Mutations in a minibinder against a STAS/SEC14 domain-containing protein

A tyrosine on one of the target's helices is the landmark of this binding site, which also holds proline, valine and methionine side chains and several acidic residues. The target is a STAS/SEC14 domain-containing protein from Cytophagales, and the binder is a helical minibinder of 93 residues. All structures and binding outcomes here are computational predictions, and none has been measured.

Target sequence: MMYTVSDFVCVQHDWSIGLLRHRWNGVERFAGLSLFQSVHESLLDLAVNHEASSWLIELSAAPLNVEDQMWIEGTWLPALADTKVRRIAIVADDAYNLMVVEELLPISKRLVGRSVQFFADSHTALEWLTGSAAAANDLQQEWDEALETNPSLT

Starting binder sequence: GEELDRLIEAFRKWQFGQYDDIEEAAREIGEDFTPENFEEVLEALVEIYLKYRAERKGKDDPNDPERREKVRKRLERFLKNFRKYLKRLARRR

Co-folded model of the target and the binder:
Amino acid sequence: MMYTVSDFVCVQHDWSIGLLRHRWNGVERFAGLSLFQSVHESLLDLAVNHEASSWLIELSAAPLNVEDQMWIEGTWLPALADTKVRRIAIVADDAYNLMVVEELLPISKRLVGRSVQFFADSHTALEWLTGSAAAANDLQQEWDEALETNPSLT
Amino acid sequence: GEELDRLIEAFRKWQFGQYDDIEEAAREIGEDFTPENFEEVLEALVEIYLKYRAERKGKDDPNDPERREKVRKRLERFLKNFRKYLKRLARRR
């Protein structure tokens, strides 16, 4: 089910299989504001309330700024460790954000007992998270169709 | 100087996503960002970031040594990662 489609973030979930998926598109135009933190707090609430077991995180070319990196390390990772999430798939086609996440995630004691894997594309990540090529195809088709009806998000 | 000020502003804009073409902006920054000015750029970014935190949050103490050191470490890593990023961009066509 597509939960949110906006300029800054796209969210899909399927609670019957414990899946939470989002893509961070964010380009912030206001100095001093970080929509990143408020959006990711809301996603953590969803993951807790629905006991998500899998989280697919897609990063666009928009750089993760230093404030957001410090927030990930100091707030998101500790909060994530208290969820039921056991598998995290990262898709990033931009080298900067990939390097940032590769540095932040592997050194966290908060991820002990969890699997974090990096993928070149979302379909492969969905297959790993769901265990089903058919489910991955259906989820990706729903995602692609939703984005086509909102062309400002491409 | 004026060249340093432009470089610092360009880094600030880049890390806040204020460029339409993030990769081209990074290449332009990389023309002026050198090993020789690394520490000078780092110290300038630390001061700007701490000022930004104080203005936005209103309650951060920019003179707290522990907070300043955490910010400095993260910004140093940012600059090192930015240089690695430039190397990867140079290998693409």

In the starting model, binder helices 1 and 2 meet the target loop around P63 and N65, helix 3 lies against target V66, E67 and M70, and helix 4 reaches from that patch to target Y96, M99 and E103. Each candidate is made by mutating the parent, meaning the best binder so far, and is compared with it.

The first candidate is mutant N81L, and its predicted target binding is diminished. In the parent, N81 on helix 4 hydrogen bonds to target E103. Leucine cannot make that bond, which may be the cost in this background, but the mutant cannot be placed reliably enough to show its contacts.

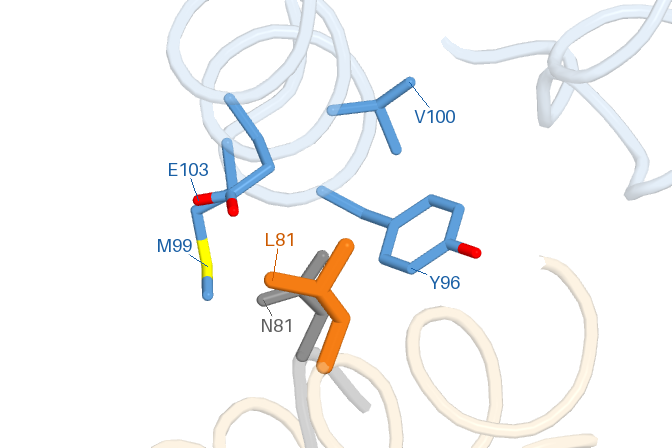
Binder mutation N81L with target Y96, M99, V100 and E103, showing the old side chain in gray, the new one in orange and target residues in blue. Here and below, any dashes link polar atoms that lie close in one sampled model; the text goes by what most predictions agree on, which may be fewer bonds.

Against the target, the R53Y+Y85F form is predicted to perform far worse than the parent. Binder R53 forms a salt bridge with target E67, while binder Y85 hydrogen bonds to target D94 and rests against A95 and Y96. The mutations remove a positive charge and a hydroxyl that each suit an acidic partner. The resulting complex is uncertain, and either loss could be responsible.

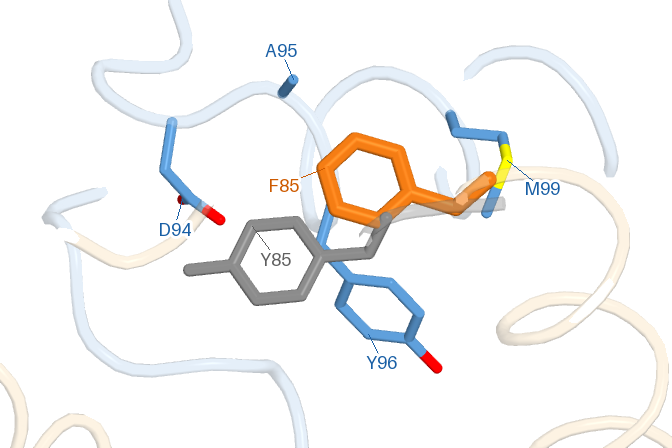
Binder mutation Y85F with target D94, A95, Y96 and M99.

If L75F is engineered into this binder, the target is expected to find it a far tighter partner. Both leucine and phenylalanine at this helix 4 position contact target V66, and the larger ring plausibly fills the space around that valine better. The gain comes even though binder Y49 loses contact with target V66, and binder V71 with target M70. The L75F candidate becomes the parent.

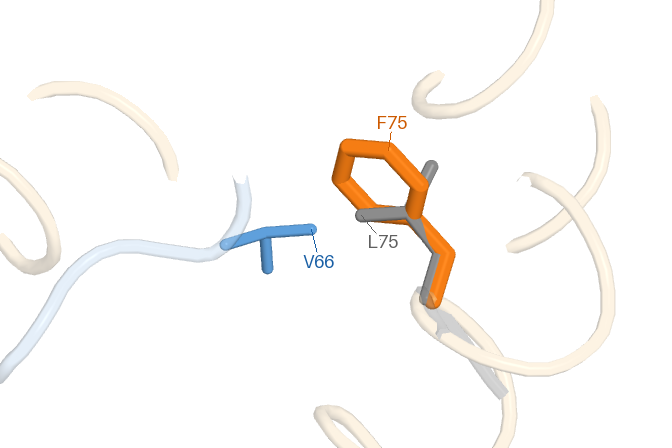
Binder mutation L75F with target V66.

The R74V variant's computed affinity sinks far below the parent's. R74 on binder helix 4 lies along target V66 and M70 and forms salt bridges with E73 and E103. Valine keeps only the M70 contact, and binder Q15 also loses its hydrogen bond to the target V66 backbone. Removing a positive partner from these glutamates probably accounts for much of the drop in this parent.

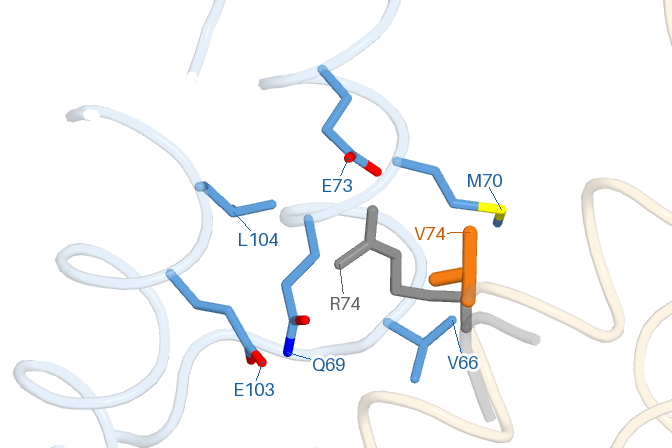
Binder mutation R74V with target V66, Q69, M70, E73, E103 and L104.

With E2S+I22P+R56T applied, modelled binding to the target is greatly reduced. Binder position 2 has no steady contact before or after, and threonine gives up only the faint contact of R56 with target G32. On binder helix 2, I22 sits against target P63, whereas proline merely grazes A61. That lost hydrophobic contact is a likely contributor, although this candidate does not separate the mutations.

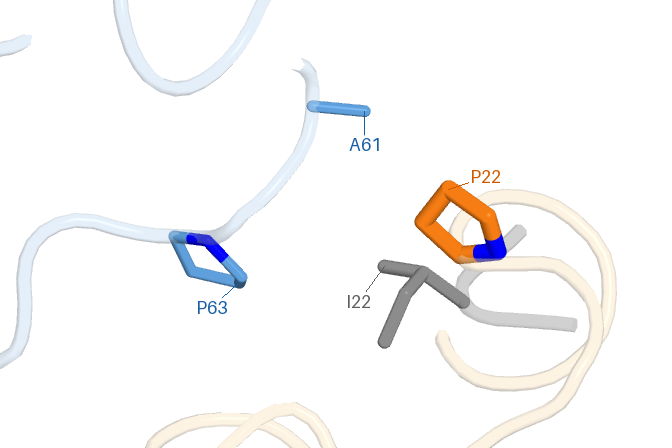
Binder mutation I22P with target A61 and P63.

For mutant Q15V+F82Y, predicted target binding is sharply diminished. Q15 on binder helix 1 contacts target N65 and V66 and hydrogen bonds to the V66 backbone, which a valine side chain cannot do. Binder F82 only brushes target Y96, and tyrosine adds a hydroxyl that may be hard to accommodate there. With no dependable model of this complex, both explanations are tentative.

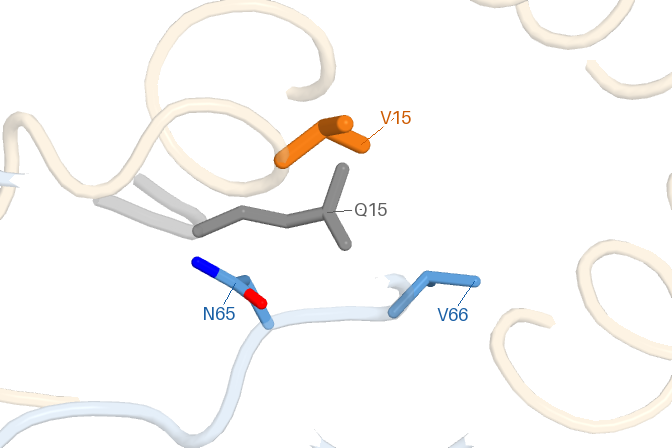
Binder mutation Q15V with target N65 and V66.

Against the target, the Q15E form is predicted to perform better than the parent. Glutamate keeps the glutamine's contacts and adds backbone hydrogen bonds involving target N65 and E67. Target V66 and E67 begin a helix, where exposed backbone amides typically welcome a carboxylate, and this apparently outweighs the nearby negative charge of E67. Binder W14 also gains contact with target N65 and a hydrogen bond to the L64 backbone, while binder D21 reaches target A61. Q15E is carried forward.

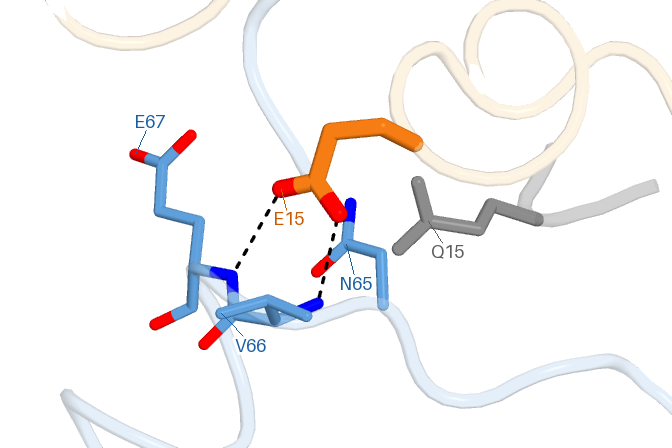
Binder mutation Q15E with target N65, V66 and E67, the old binder being superimposed on the new pose.

If K57L+F78H+K84R is introduced, the target is expected to find the binder a far looser partner. In the parent, K57 has no steady target contact, F78 lies against target V66 and Y96, and K84 touches target M99. The mutant's binding position is unresolved, so the contacts do not show which mutation, or which combination, causes the loss.

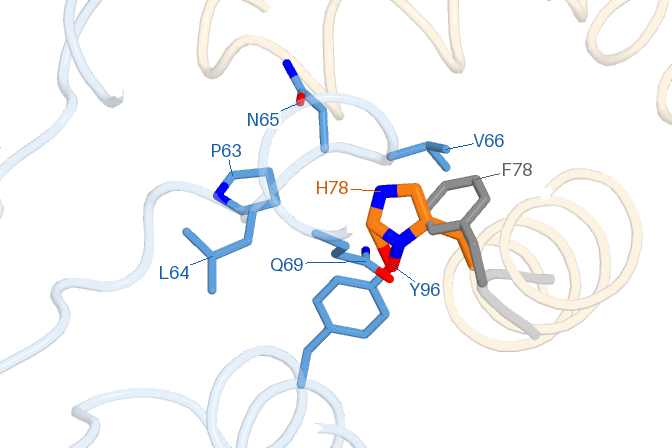
Binder mutation F78H with target P63, L64, N65, V66, Q69 and Y96.

The I22P variant's predicted affinity falls below the parent's. Binder I22 now shares a main-chain hydrogen bond with target A61 and nestles among A61, A62, P63, D94 and Y96. Proline, which has less reach and no amide hydrogen, retains only P63, and this probably explains the decline. Binder Y19 picks up target P63, but binder W14 loses its hold on target L64 and N65.

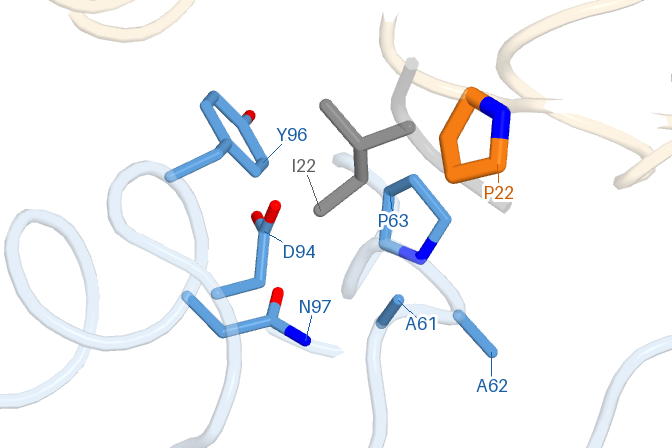
Binder mutation I22P with target A61, A62, P63, D94, Y96 and N97.

With F82N applied, computed binding is greatly reduced. F82 on binder helix 4 rests against target Y96 in the parent. Asparagine is smaller and polar, so it presumably makes a poor neighbour for the tyrosine ring and may also weaken the binder's own packing. The mutant yields no trustworthy arrangement in which to check this.

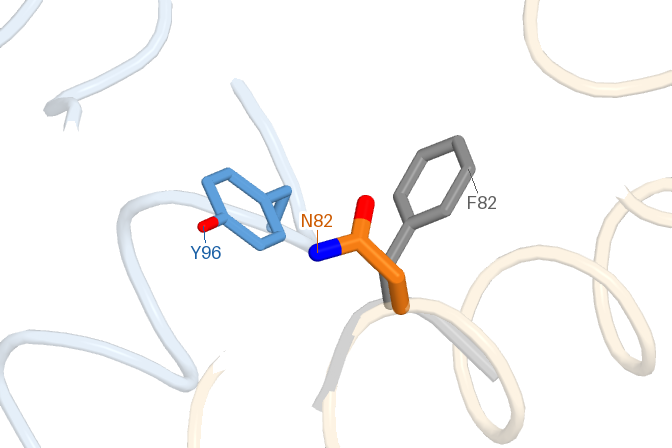
Binder mutation F82N with target Y96.

For mutant W14F+N81L, predicted target binding is enhanced. Binder F14 keeps the tryptophan's contacts with target P63 and Y96 but gives up N65 and the hydrogen bond to L64. Binder L81 exchanges the hydrogen bond to target E103 for hydrophobic contact with M99 and V100, while still touching Y96. Elsewhere, binder R77 gains a salt bridge to target E73, and binder V71 and K84 lose target M70 and M99, respectively. N81L alone is unfavorable in the starting binder, so either its effect depends on the surrounding residues or W14F supplies the gain. Both mutations enter the parent.

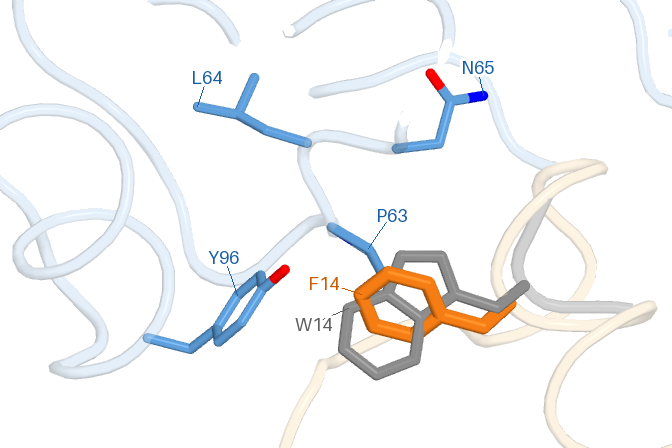
Binder mutation W14F with target P63, L64, N65 and Y96.

Against the target, the I22P form of this new parent is predicted to perform worse. The isoleucine's main-chain bond to target A61 and its contacts with A61 to P63, D94, Y96 and N97 shrink to a glancing touch on D94. Binder F14 loses target P63, and binder E15 loses hydrogen bonds to target N65 and E67. A new bond from binder R74 to target Q69 apparently cannot offset this loosening along the loop.

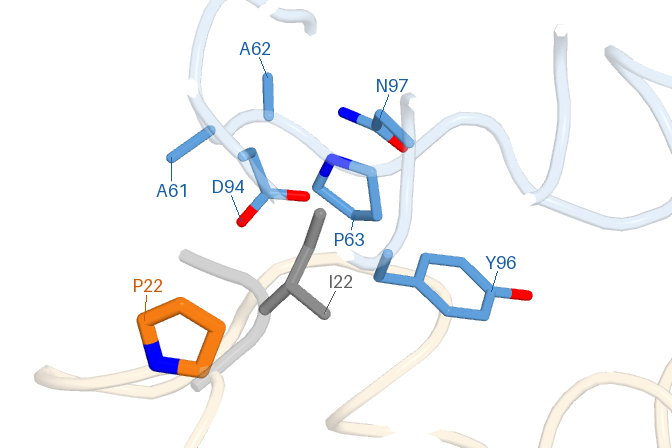
Binder mutation I22P with target A61, A62, P63, D94, Y96 and N97.

If F14W+R56E+F75L is engineered in, the target is expected to find the binder a looser partner. The restored binder W14 adds target N65 to its P63 and Y96 contacts, and the restored L75 still meets target V66, as binder F11 and Y49 now do. Binder R56 has no steady contact, but glutamate there brings a negative charge near target E67. Both this repulsion and the reversal of L75F are plausible causes.

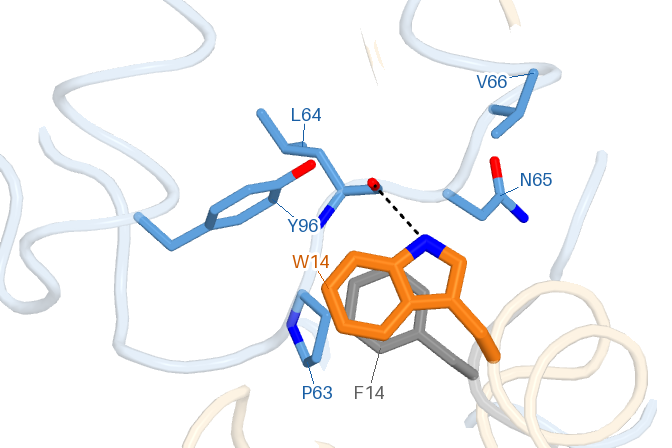
Binder mutation F14W with target P63, L64, N65, V66 and Y96.

The F16V+D21E variant's modelled affinity drops below the parent's. Binder position 16 makes no steady contact in either form, and either acid at binder loop position 21 touches target A61. However, neighbouring binder I22 loses its packing against target A61 and A62. A disturbed fit at this loop may outweigh the new hydrogen bond from binder R74 to target Q69.

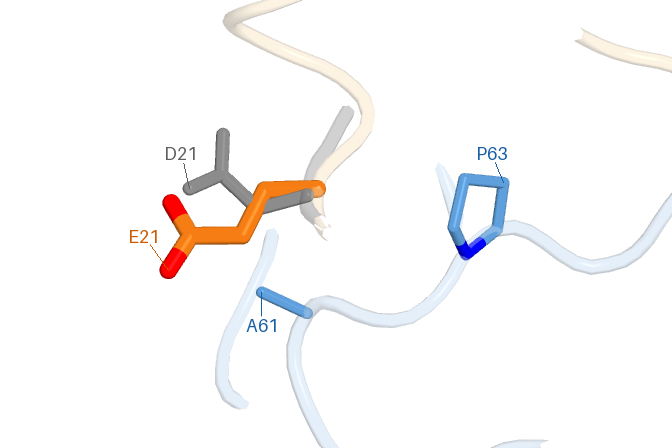
Binder mutation D21E with target A61 and P63.

With F16Y+R53L applied, binding is predicted to be reduced. Binder position 16 again has no lasting contact. Leucine at position 53 on binder helix 3 removes the salt bridge to target E67 and offers no replacement, and binder I22 loses packing against target A61 and A62. The missing charge pair is the simplest explanation and agrees with R53Y+Y85F, although neither candidate isolates it.

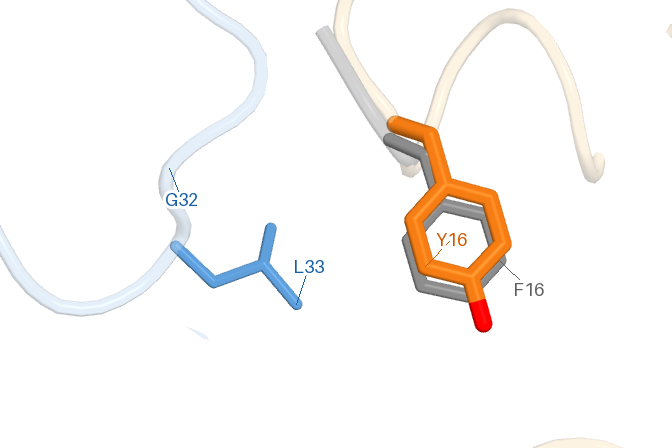
Binder mutation F16Y with target G32 and L33.

For mutant G17K+E23N+Y52H, predicted target binding is roughly preserved. Where binder G17 only skims target E28, lysine forms salt bridges with E28 and D68 and touches N65. Binder N23 replaces a like-charge approach to target D94 with a hydrogen bond, while binder H52 loses the tyrosine's marginal contact with target E67. These largely favorable changes do not explain the level outcome, though exposed polar pairs often add little in water. The parent is retained.

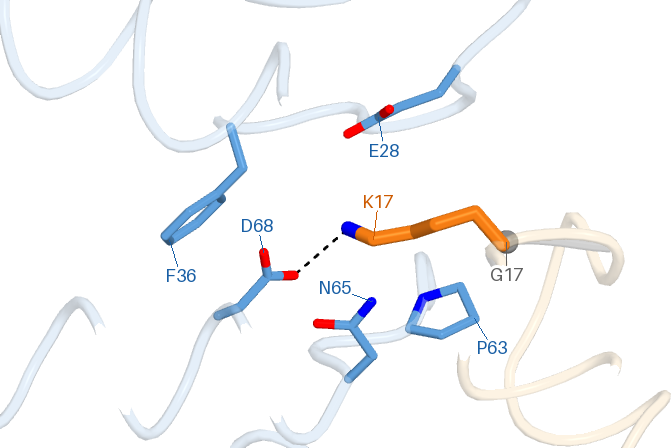
Binder mutation G17K with target E28, F36, P63, N65 and D68.

Against the target, the R74A+F78H+K84R form is predicted to perform better than the parent. Binder A74 keeps target M70 but loses the salt bridge to E73. Binder H78 keeps target V66 and hydrogen bonds to Y96 in place of packing against it, and binder position 84 remains at the fringe of target M99. Binder V71 regains target M70 and binder R77 gains contact with target E103, while binder L81 leaves target Y96.

Unlike the parent of R74V, this parent has R77 paired with target E73, which may make R74 dispensable. F78H and K84R also occur in the unfavorable K57L candidate, so the accompanying mutation or the changed parent appears to matter, and no single mutation can be credited. All three are carried forward.

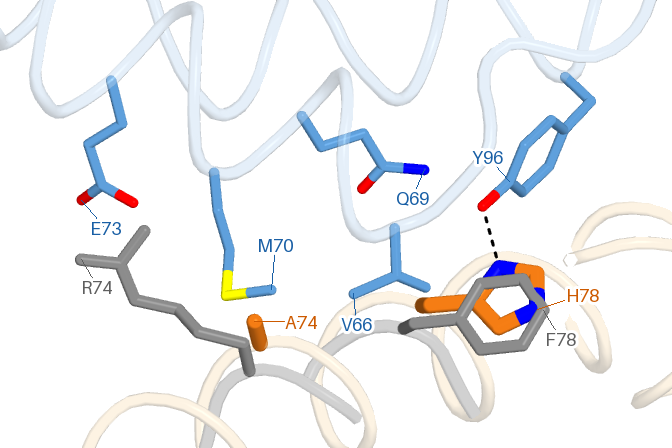
Binder mutations R74A+F78H with target V66, Q69, M70, E73 and Y96.

If Y19E+F75V+L81I is introduced, the target is expected to find the binder a far looser partner. Binder position 19 only grazes target P63 in either form, and binder I81 keeps target M99, V100 and E103 while adding Y96. Binder V75 still touches target V66, but with much less bulk. Binder E15 loses its packing against target V66 and its bond to the E67 backbone, and gains such as a salt bridge from binder R84 to target E103 do not compensate. Given the L75F result, loss of the ring is the likeliest cause.

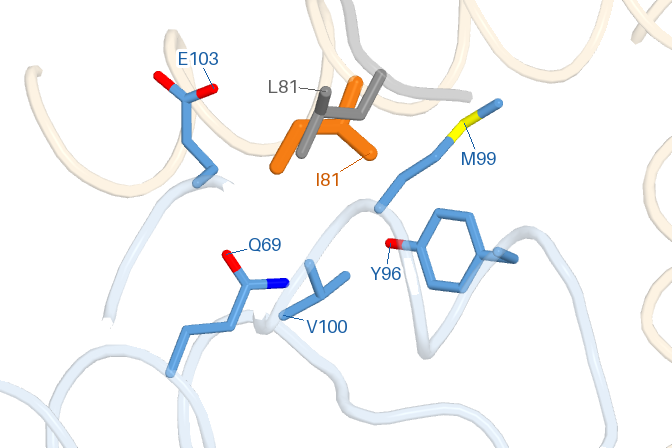
Binder mutation L81I with target Q69, Y96, M99, V100 and E103.

The best design overall is the R74A+F78H+K84R candidate, which differs from the starting binder by W14F+Q15E+R74A+L75F+F78H+N81L+K84R. It is predicted to bind far better than the start, and its interface is modelled with confidence.

Final binder sequence: GEELDRLIEAFRKFEFGQYDDIEEAAREIGEDFTPENFEEVLEALVEIYLKYRAERKGKDDPNDPERREKVRKAFERHLKLFRRYLKRLARRR

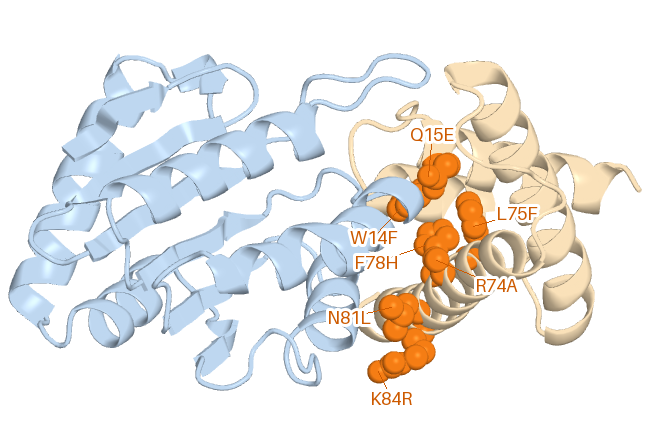
The whole final complex, with the target in pale blue, the binder in pale orange and side chains that differ from the start as orange spheres.

The predictions favor a binder that surrounds target V66 and Y96 with rings and grips the loop from A61 to N65. Single mutations give the clearest support to phenylalanine at binder position 75 against target V66, phenylalanine at 82 against target Y96, isoleucine at 22 along the target loop, and glutamate at 15 to accept hydrogen bonds from the target backbone. Binder F14 against target P63 and Y96, binder H78 between target V66 and Y96, and binder L81 against target M99 and V100 are favored only in combination with other mutations.

Around this hydrophobic centre, the models favor partners for the target's acids, with binder R53 meeting target E67, binder R77 meeting target E73 and binder Y85 bonding to target D94, although extra salt bridges from position 17 bring no evident gain. They argue against proline at binder position 22, smaller aliphatic side chains at 75 and a small polar residue at 82. More tentatively, they also disfavor an acid at 56 and the removal of an arginine whose target glutamate has no other positive partner.